Nanobody mutations against cgi121

The target was the EKC/KEOPS complex subunit cgi121 from Schizosaccharomyces pombe.

Target sequence: MILPLFPETQVHVFVYENVSNCAAIHEQLISQNPIYDYAFLDAATILYKKQVYSAIIRALEDRRDEQMKTKTIHSEVILSLSPKTEISSAFRQFSMTKKSKNIVVVKIDSKLTEEEEFERLDKLVEGNRVEFSDEELQKLIDFKVLKKNYKLDPSTLENPLASILSSIALRGYS

Starting nanobody, numbered sequentially along the chain: QVQLVESGGGLVQAGGSLRLSCAASGRTFKGYAMAWFRRAPGKEREFVAVISWRGGSTFYTDSVKGRFTISRDHAKNTVSLQMNSLRPEDTAVYYCAAEPGYALFDTASEYDYWGQGTRVTVSA

Here is the predicted structure of the unmutated complex.
């Protein structure tokens, strides 16, 4: 997929449910295995496609402006999901963990078609691919986690999308 | 009551310039992208330009690239569209719009807030 704000950058997003090997993937990420160069997110933290795309755009904007806080664009996506600037909190709150069951996987700067990238990723992830859609994400979200991560109150729970998206854009400006 | 109010429209000759302005009242749009759309006679609204909250990320429809510049002023809570080298096909009602976060796409349905529009007429 090509995002209008960054037309030279190809992005792919995949969703997997019922993943059985998150612990093994997590060990490969810690080992910095280049085959695993993706952002692995816990799907329990993601309700909207726009949430993921906004974090991607924020990370790309910070890369362009030489303001990245992490070492890779994929780790920067994880940070960019957070309304706060603390790196360790963002990773704790949004990254896939050894105990995750469903994941969202982001590839930035892909040189492959979506199908080709999927074939590569499918060798790494033991789970069922589902569509990257608000309908599927809604089935995988944990609303208690979402509320906590974005500090949503009753007034924002009616339209949490606007609150979440503005939080991602505002990080570091309040 | 949130309102977006456009100004700066008018009649201008081809090759001329206009500057449109959009002022927000009733709220500041912190963390919102701001955009311009236009509707030519007999046509649907079409995307023109968008600017991110931070002001560093912009996107333009192909027909206006290099001629139009979107900018914003947080202190005045305004967004502007500088239109240079105007052509008769730029004749339209121009609308200001706002959307939370980054404007990821160029579709009108993504925008929550709209102005009433300002008319621009470019004569041959």
């Amino acid at each position: 997929m090509i995002l209008p704000l960054f037309p030279e950058t190809q992005v792919h997003v995949f969703v997997y449910e019922n993943v059985s090997n998150c612990a093994a993937i997590h060990e490969q990420l810690i080992s910095q295995n280049p085959i695993y160069d993706y952002a692995f997110l816990d799907a329990a933290t993601i309700l909207y496609k726009k949430q993921v795309y906004s974090a991607i755009i924020r990370a790309l904007e910070d890369r362009r402006d030489e303001q990245m806080k992490t070492k890779t664009i994929h780790s920067e996506v994880i940070l960019s999901l957070s309304p706060k600037t603390e790196i360790s909190s963002a990773f704790r709150q949004f990254s896939m963990t050894k105990k995750s069951k469903n994941i969202v996987v982001v590839k930035i700067d892909s040189k492959l078609t979506e199908e080709e990238e999927f074939e590569r990723l499918d060798k790494l992830v033991e789970g069922n691919r589902v569509e990257f859609s608000d309908e599927e994400l809604q089935k995988l979200i944990d609303f208690k986690v979402l509320k906590k991560n974005y500090k949503l109150d009753p007034s924002t729970l009616e339209n949490p999308l606007a609150s979440i998206l503005s939080s991602i854009a505002l990080r570091g400006y309040s | 009551q949130v309102q977006l109010v456009e100004s700066g429209g008018g009649l201008v000759q081809a090759g001329g310039s206009l500057r449109l302005s959009c002022a927000a009242s009733g709220r500041t749009f912190k963390g919102y992208a701001m955009a311009w759309f236009r509707r030519a006679p007999g046509k649907e609204r079409e995307f023109v330009a968008v600017i991110s909250w931070r002001g560093g990320s912009t996107f333009y429809t192909d027909s206006v690239k290099g001629r139009f510049t979107i900018s914003r002023d947080h202190a005045k809570n305004t967004v502007s569209l500088q239109m240079n080298s105007l052509r008769p096909e730029d004749t339209a009602v121009y609308y200001c719009a706002a959307e939370p976060g980054y404007a990821l796409f160029d579709t009108a349905s993504e925008y929550d807030y709209w102005g009433q529009g300002t008319r621009v007429t470019v004569s041959a």

All structures and changes in binding were computed, and none was checked by measurement.

1. Mutating binder valine 50 to threonine and glycine 101 to alanine gave a large predicted loss. The complex could not be modelled with confidence, so the new contacts were unknown. Val50 had made no steady contact, while Gly101 in CDR3 had grazed target Leu165, Ser166 and Ala169. A side chain at 101 may have disturbed the fit of the loop against that helix, although the two mutations were not separated. The starting nanobody remained the template.

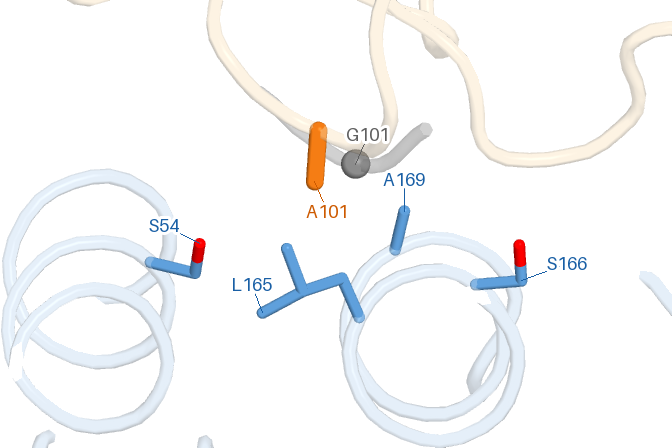
Glycine 101 to alanine near target Leu165, Ser166 and Ala169, with the old side chain gray, the new one orange and target residues blue. In every panel, a dashed line is a polar contact in that particular model; some don't hold up in repeat predictions, and the text doesn't count them.

2. Valine 50 to threonine, serine 57 to alanine and leucine 104 to isoleucine were together predicted to boost binding greatly. In CDR2, Ser57 had hydrogen bonded to target Glu61 and Arg64, whereas Ala57 rested against target Phe6 and Glu61. In CDR3, Ile104 kept the contacts with target Lys50 and Tyr53 but gave up Ile57. Target Leu5 was now brushed by binder Thr50 and gained packing from binder Phe59 and Tyr102. A closer nonpolar fit around the target's N-terminal loop may have outweighed the lost hydrogen bonds, but no single mutation could be credited. This design became the template.

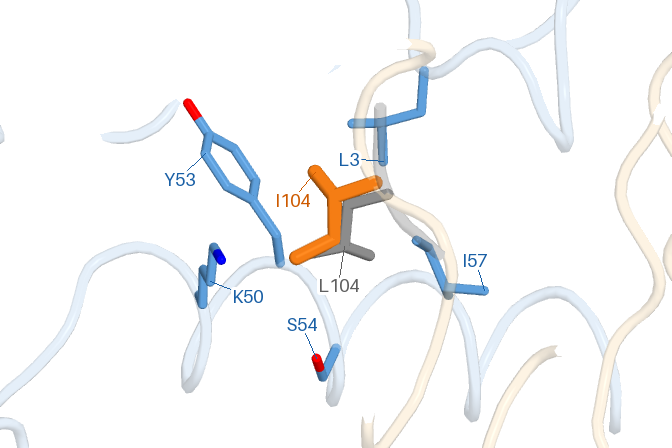
Leucine 104 to isoleucine beside target Lys50, Tyr53 and Ile57.

3. Glycine 56 to serine, in CDR2, was disfavored by the calculation. Ser56 kept the backbone hydrogen bond to target Arg64 and added side-chain bonds to target Glu61, Arg64 and Asp65. Binder Lys30 and Trp53 also gained contacts. However, binder Tyr102 lost its hold on target Leu5 and Glu61, suggesting that the new bonds came at the expense of more useful interactions. The template was unchanged.

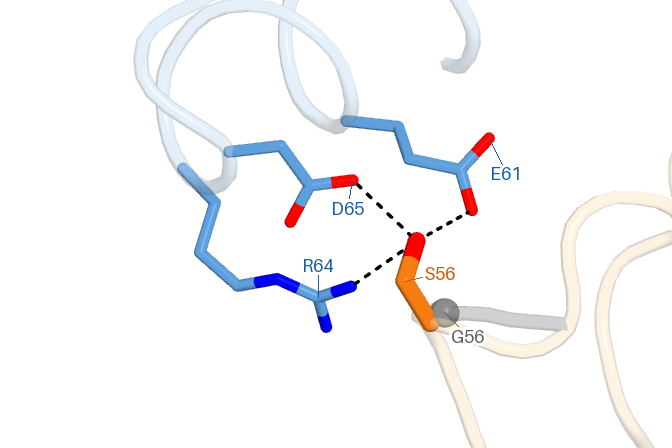
Glycine 56 to serine with target Glu61, Arg64 and Asp65.

4. Changing proline 100 to histidine in CDR3 was expected to reduce affinity. Like proline, His100 lay against target Ala162, and it added a hydrogen bond to target Ser166. CDR2 picked up contacts too, but binder Lys30 left target Leu170 and binder Tyr102 left target Leu5. Proline restricts the backbone, and its part in shaping the loop may have been worth more than the added bond. The mutation was dropped.

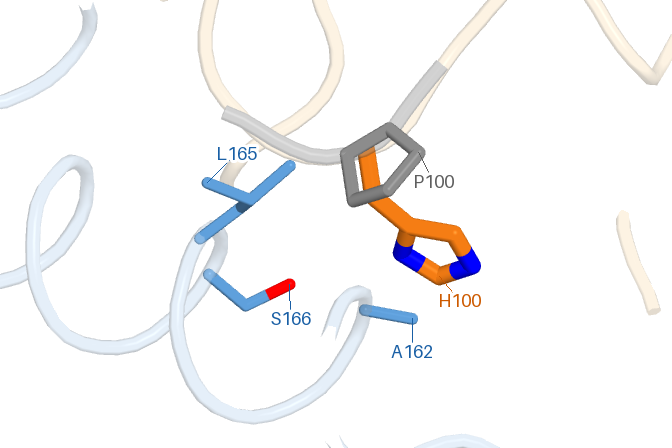
Proline 100 to histidine near target Ala162, Leu165 and Ser166.

5. The combination of threonine 50 to serine, alanine 57 to serine and isoleucine 104 to leucine was predicted to be severely damaging. Ser50 lost the light touch on target Leu5. Ser57 recovered its hydrogen bonds to target Glu61 and Arg64, and Leu104 again reached target Ile57. Meanwhile, binder Ser52 lost its hydrogen bond to target Glu61, and binder Arg54 lost both its packing against that residue and its salt bridge to target Asp65. A poorer CDR2 fit on this acidic patch was a plausible cause. Design 2 remained the template.

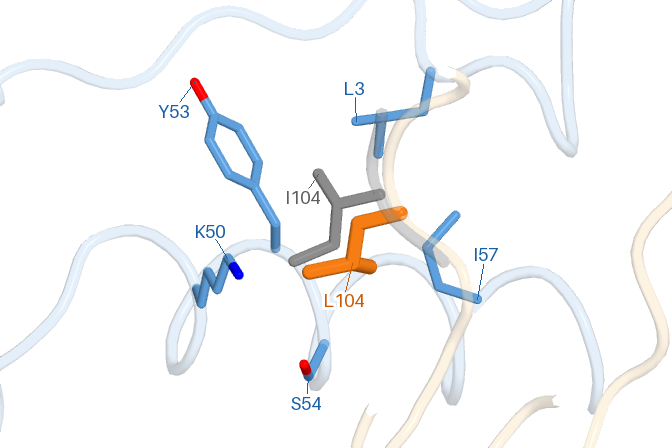
Isoleucine 104 to leucine with target Lys50, Tyr53 and Ile57.

6. A large predicted loss followed from serine 52 to asparagine, alanine 57 to serine and isoleucine 104 to leucine. The small hydroxyl of Ser52 in CDR2 had hydrogen bonded to target Glu61, which the bulkier amide only skimmed. Ser57 and Leu104 regained their original partners, and Ser57 also met target Leu5, but binder Tyr102 lost that contact. The cost of Asn52 could not be separated from that of the two reversions, and none was kept.

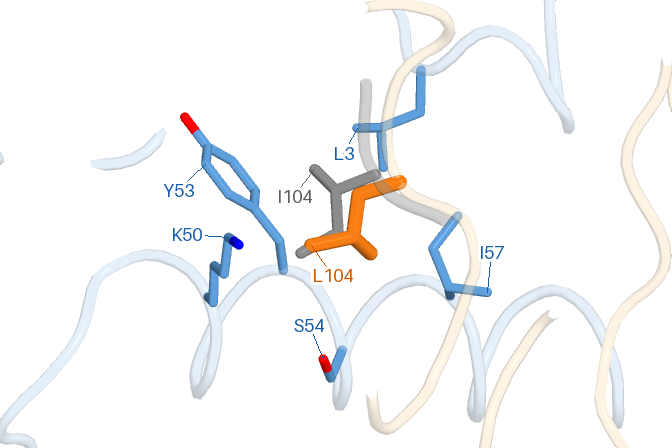
Isoleucine 104 to leucine among target Leu3, Lys50, Tyr53, Ser54 and Ile57.

7. Alanine 57 to asparagine with isoleucine 104 to leucine was predicted to diminish binding sharply. Asn57 contacted target Leu5 and Phe6 and hydrogen bonded to Arg64, but lacked alanine's packing against target Glu61. Leu104 touched the same residues as isoleucine had, and binder Phe105 gained target Leu3. These contacts did not explain so large a change. Designs 5 to 7 had all replaced both Ala57 and Ile104, which suggested that at least one of them mattered. The template kept both.

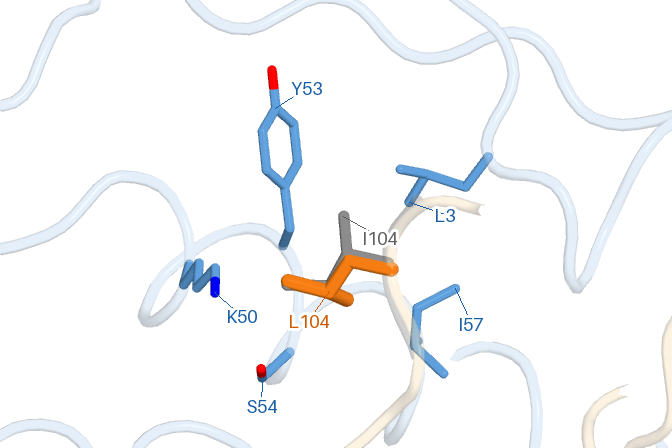
Isoleucine 104 to leucine, shown with target Lys50, Tyr53 and Ser54.

8. Alanine 35 to glycine with glycine 56 to serine was expected to enhance affinity. Position 35 in CDR1 made no steady target contact before or after. Ser56 hydrogen bonded to target Glu61 and Asp65 while keeping the backbone bond to Arg64, and binder Arg54 gained a bond to target Gln67. This time binder Tyr102 held its contacts. Gly35 was the only difference from design 3, so it may have let the loops settle around the serine, although it was never tried alone. Both mutations entered the template.

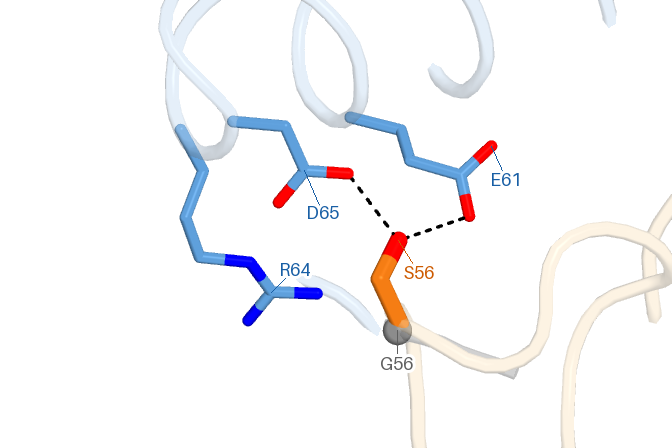
Glycine 56 to serine beside target Glu61, Arg64 and Asp65.

9. Alanine 57 to tyrosine, phenylalanine 59 to tyrosine, isoleucine 104 to glutamine and glutamate 110 to tryptophan were strongly disfavored by the calculation. No reliable binding arrangement emerged. In the template, Ala57 had sat against target Glu61, Phe59 against Pro4 and Leu5, and Ile104 against Lys50 and Tyr53, while Glu110 in CDR3 had formed a salt bridge with target Lys50. Bulk at 57, polarity at 59 and 104, and the missing charge at 110 could each have contributed. The template stayed as it was.

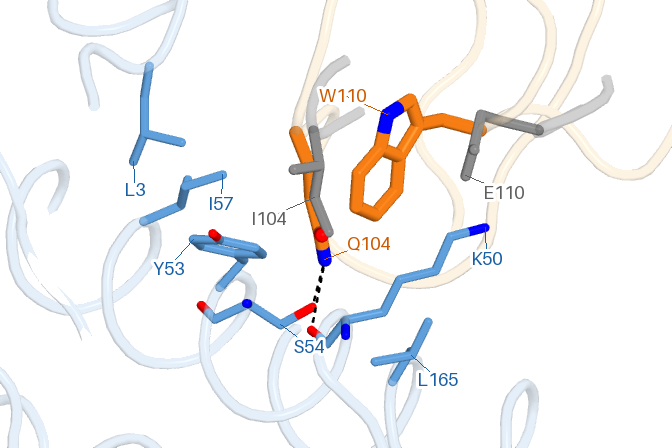
Isoleucine 104 to glutamine and glutamate 110 to tryptophan, with target Lys50, Tyr53, Ile57 and Leu165.

10. Mutating glycine 31 to tyrosine, arginine 54 to methionine and glutamate 110 to tryptophan was predicted to be highly damaging. The placement of the binder was again uncertain. Arg54 in CDR2 had formed salt bridges with target Glu61, Asp62 and Asp65, which neutral methionine could not replace, and tryptophan likewise could not supply the bridge to target Lys50. Gly31 in CDR1 had lain close to the target helix bearing Ser166 and Leu170, perhaps leaving little room for a ring. Design 8 remained the template.

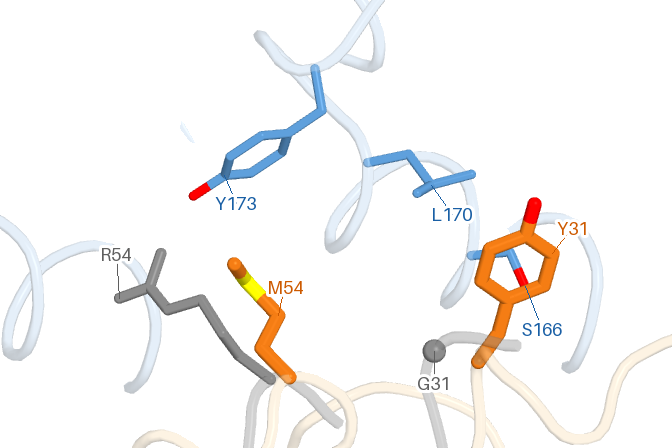
Arginine 54 to methionine and glycine 31 to tyrosine near target Ser166, Leu170 and Tyr173, with the old binder laid onto the new pose.

11. In CDR3, glutamate 99 to threonine, phenylalanine 105 to tyrosine, aspartate 106 to asparagine, alanine 108 to proline and serine 109 to aspartate gave a slight predicted gain. Tyr105 preserved the ring's contacts with target Met1 and Tyr53 and added Lys50. Position 106 still only brushed target Pro4, and the other three had no steady partner on the target. The extra packing or a stiffer loop might have helped, but neither was isolated. All five mutations were carried into the template.

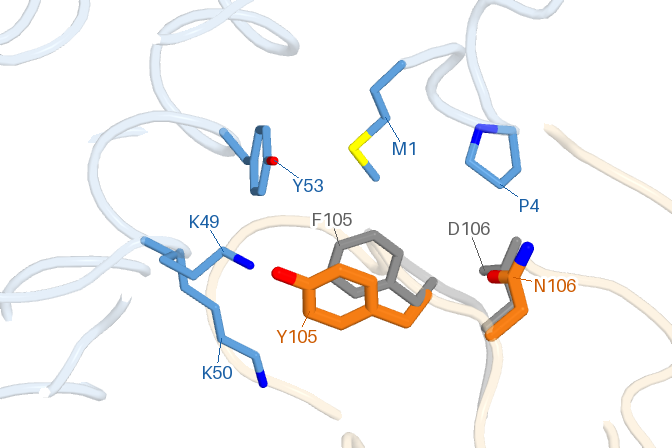
Phenylalanine 105 to tyrosine and aspartate 106 to asparagine, with target Met1, Pro4, Lys50 and Tyr53.

12. Asparagine 106 to serine and proline 108 to alanine were predicted to be tolerated, with essentially no change. Ser106 sat more closely against target Pro4, while position 108 stayed out of the interface. Binder Ile104 gained target Ile57 as binder Tyr105 lost target Lys50, and these shifts may have cancelled. The template was retained.

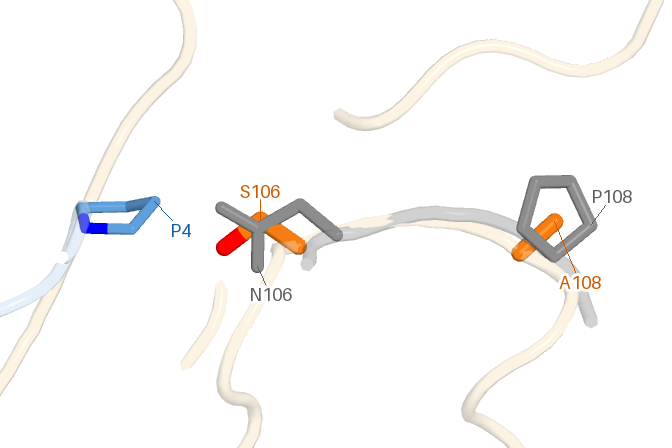
Asparagine 106 to serine and proline 108 to alanine, with target Pro4.

13. Threonine 58 to isoleucine and threonine 99 to valine left predicted binding about level. Either residue at 58 in CDR2 only grazed target Leu5, and position 99 remained without a steady contact, so neither hydroxyl appeared essential. Binder Ala57 and Asn106 gained packing on the target's N-terminal loop, while binder Tyr105 lost target Lys50. Neither mutation was carried forward.

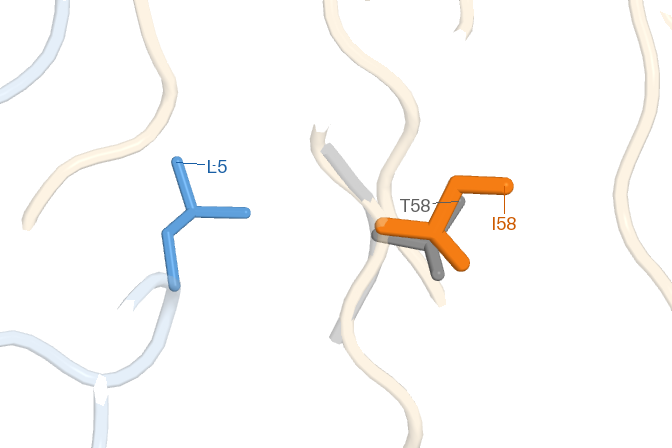
Threonine 58 to isoleucine beside target Leu5.

14. Alanine 57 to valine with glycine 101 to methionine was expected to reduce affinity greatly. Val57 reached beyond target Glu61 to Leu5 and Arg64, and Met101 lay against target Ser54, Arg58, Ile168 and Ala169. Binder Tyr102, however, lost its packing with target Ser54, Arg58 and Glu61. Methionine appeared to compete for the tyrosine's site, though valine may also have contributed. As in design 1, replacing Gly101 accompanied a large predicted loss, and the template was unchanged.

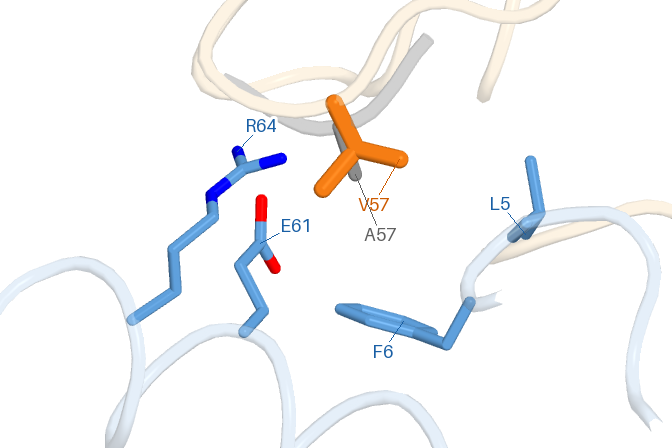
Alanine 57 to valine among target Leu5, Phe6, Glu61 and Arg64.

15. Tryptophan 53 to serine, proline 100 to tryptophan and tyrosine 102 to histidine were predicted to diminish binding by a wide margin. Ser53 in CDR2 gave up the ring's contact with target Leu170, while Trp100 kept target Ala162 and Leu165 and added Ser166. His102 contacted target Lys50, Tyr53, Ser54 and Ile57 but no longer reached Leu5, Arg58, Glu61 or Ala169. Binder Ile104 and Tyr105 both lost target Lys50. The shorter ring probably could not span the site, although any of the three mutations could have been costly. None was kept.

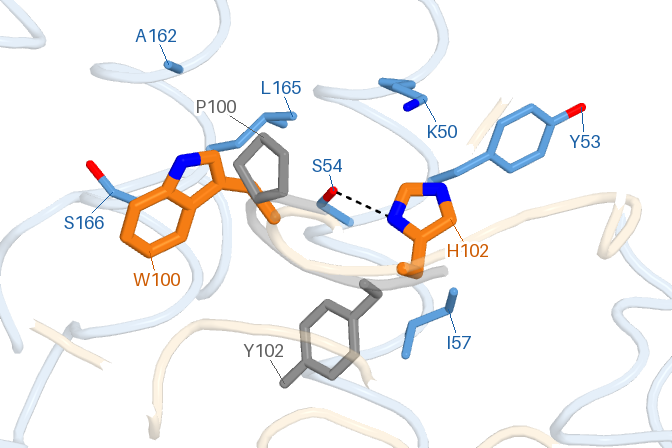
Tyrosine 102 to histidine and proline 100 to tryptophan, with target Tyr53, Ser54, Ile57, Ala162 and Leu165.

Design 11 was the best overall, with a confidently modelled interface and a large predicted gain over the start. It carried Thr50, Ala57 and Ile104 from design 2, Gly35 and Ser56 from design 8, and its own Thr99, Tyr105, Asn106, Pro108 and Asp109.

Final sequence: QVQLVESGGGLVQAGGSLRLSCAASGRTFKGYAMGWFRRAPGKEREFVATISWRGSATFYTDSVKGRFTISRDHAKNTVSLQMNSLRPEDTAVYYCAATPGYAIYNTPDEYDYWGQGTRVTVSA

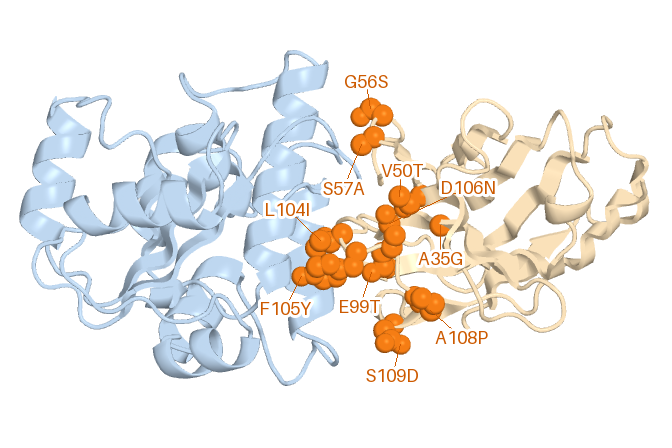
The final complex, with the target pale blue, the binder pale orange and side chains that differ from the start as orange spheres.

The predictions favored a binder that met target Glu61, Asp62 and Asp65 with a positive Arg54 and a small hydroxyl at 52. Serine at 56 was favored only alongside Gly35. Binder Tyr102 spanned the centre of the site, next to a compact Pro100 and Gly101. Around it, the preferred side chains were aromatic or nonpolar: Trp53 on target Leu170, Phe59 on target Pro4 and Leu5, and Ile104 and an aromatic residue at 105 on target Tyr53. The largest predicted gain came from Thr50, a small Ala57 and Ile104 as a set.

The calculations tolerated the substitutions tried at binder positions 58, 99, 106, 108 and 109. They disfavored designs that enlarged 57, 100 or 101, or that removed the charges at 54 or 110, though most of that evidence came from combined mutations. They also argued against adding contacts at the expense of those made by binder Tyr102.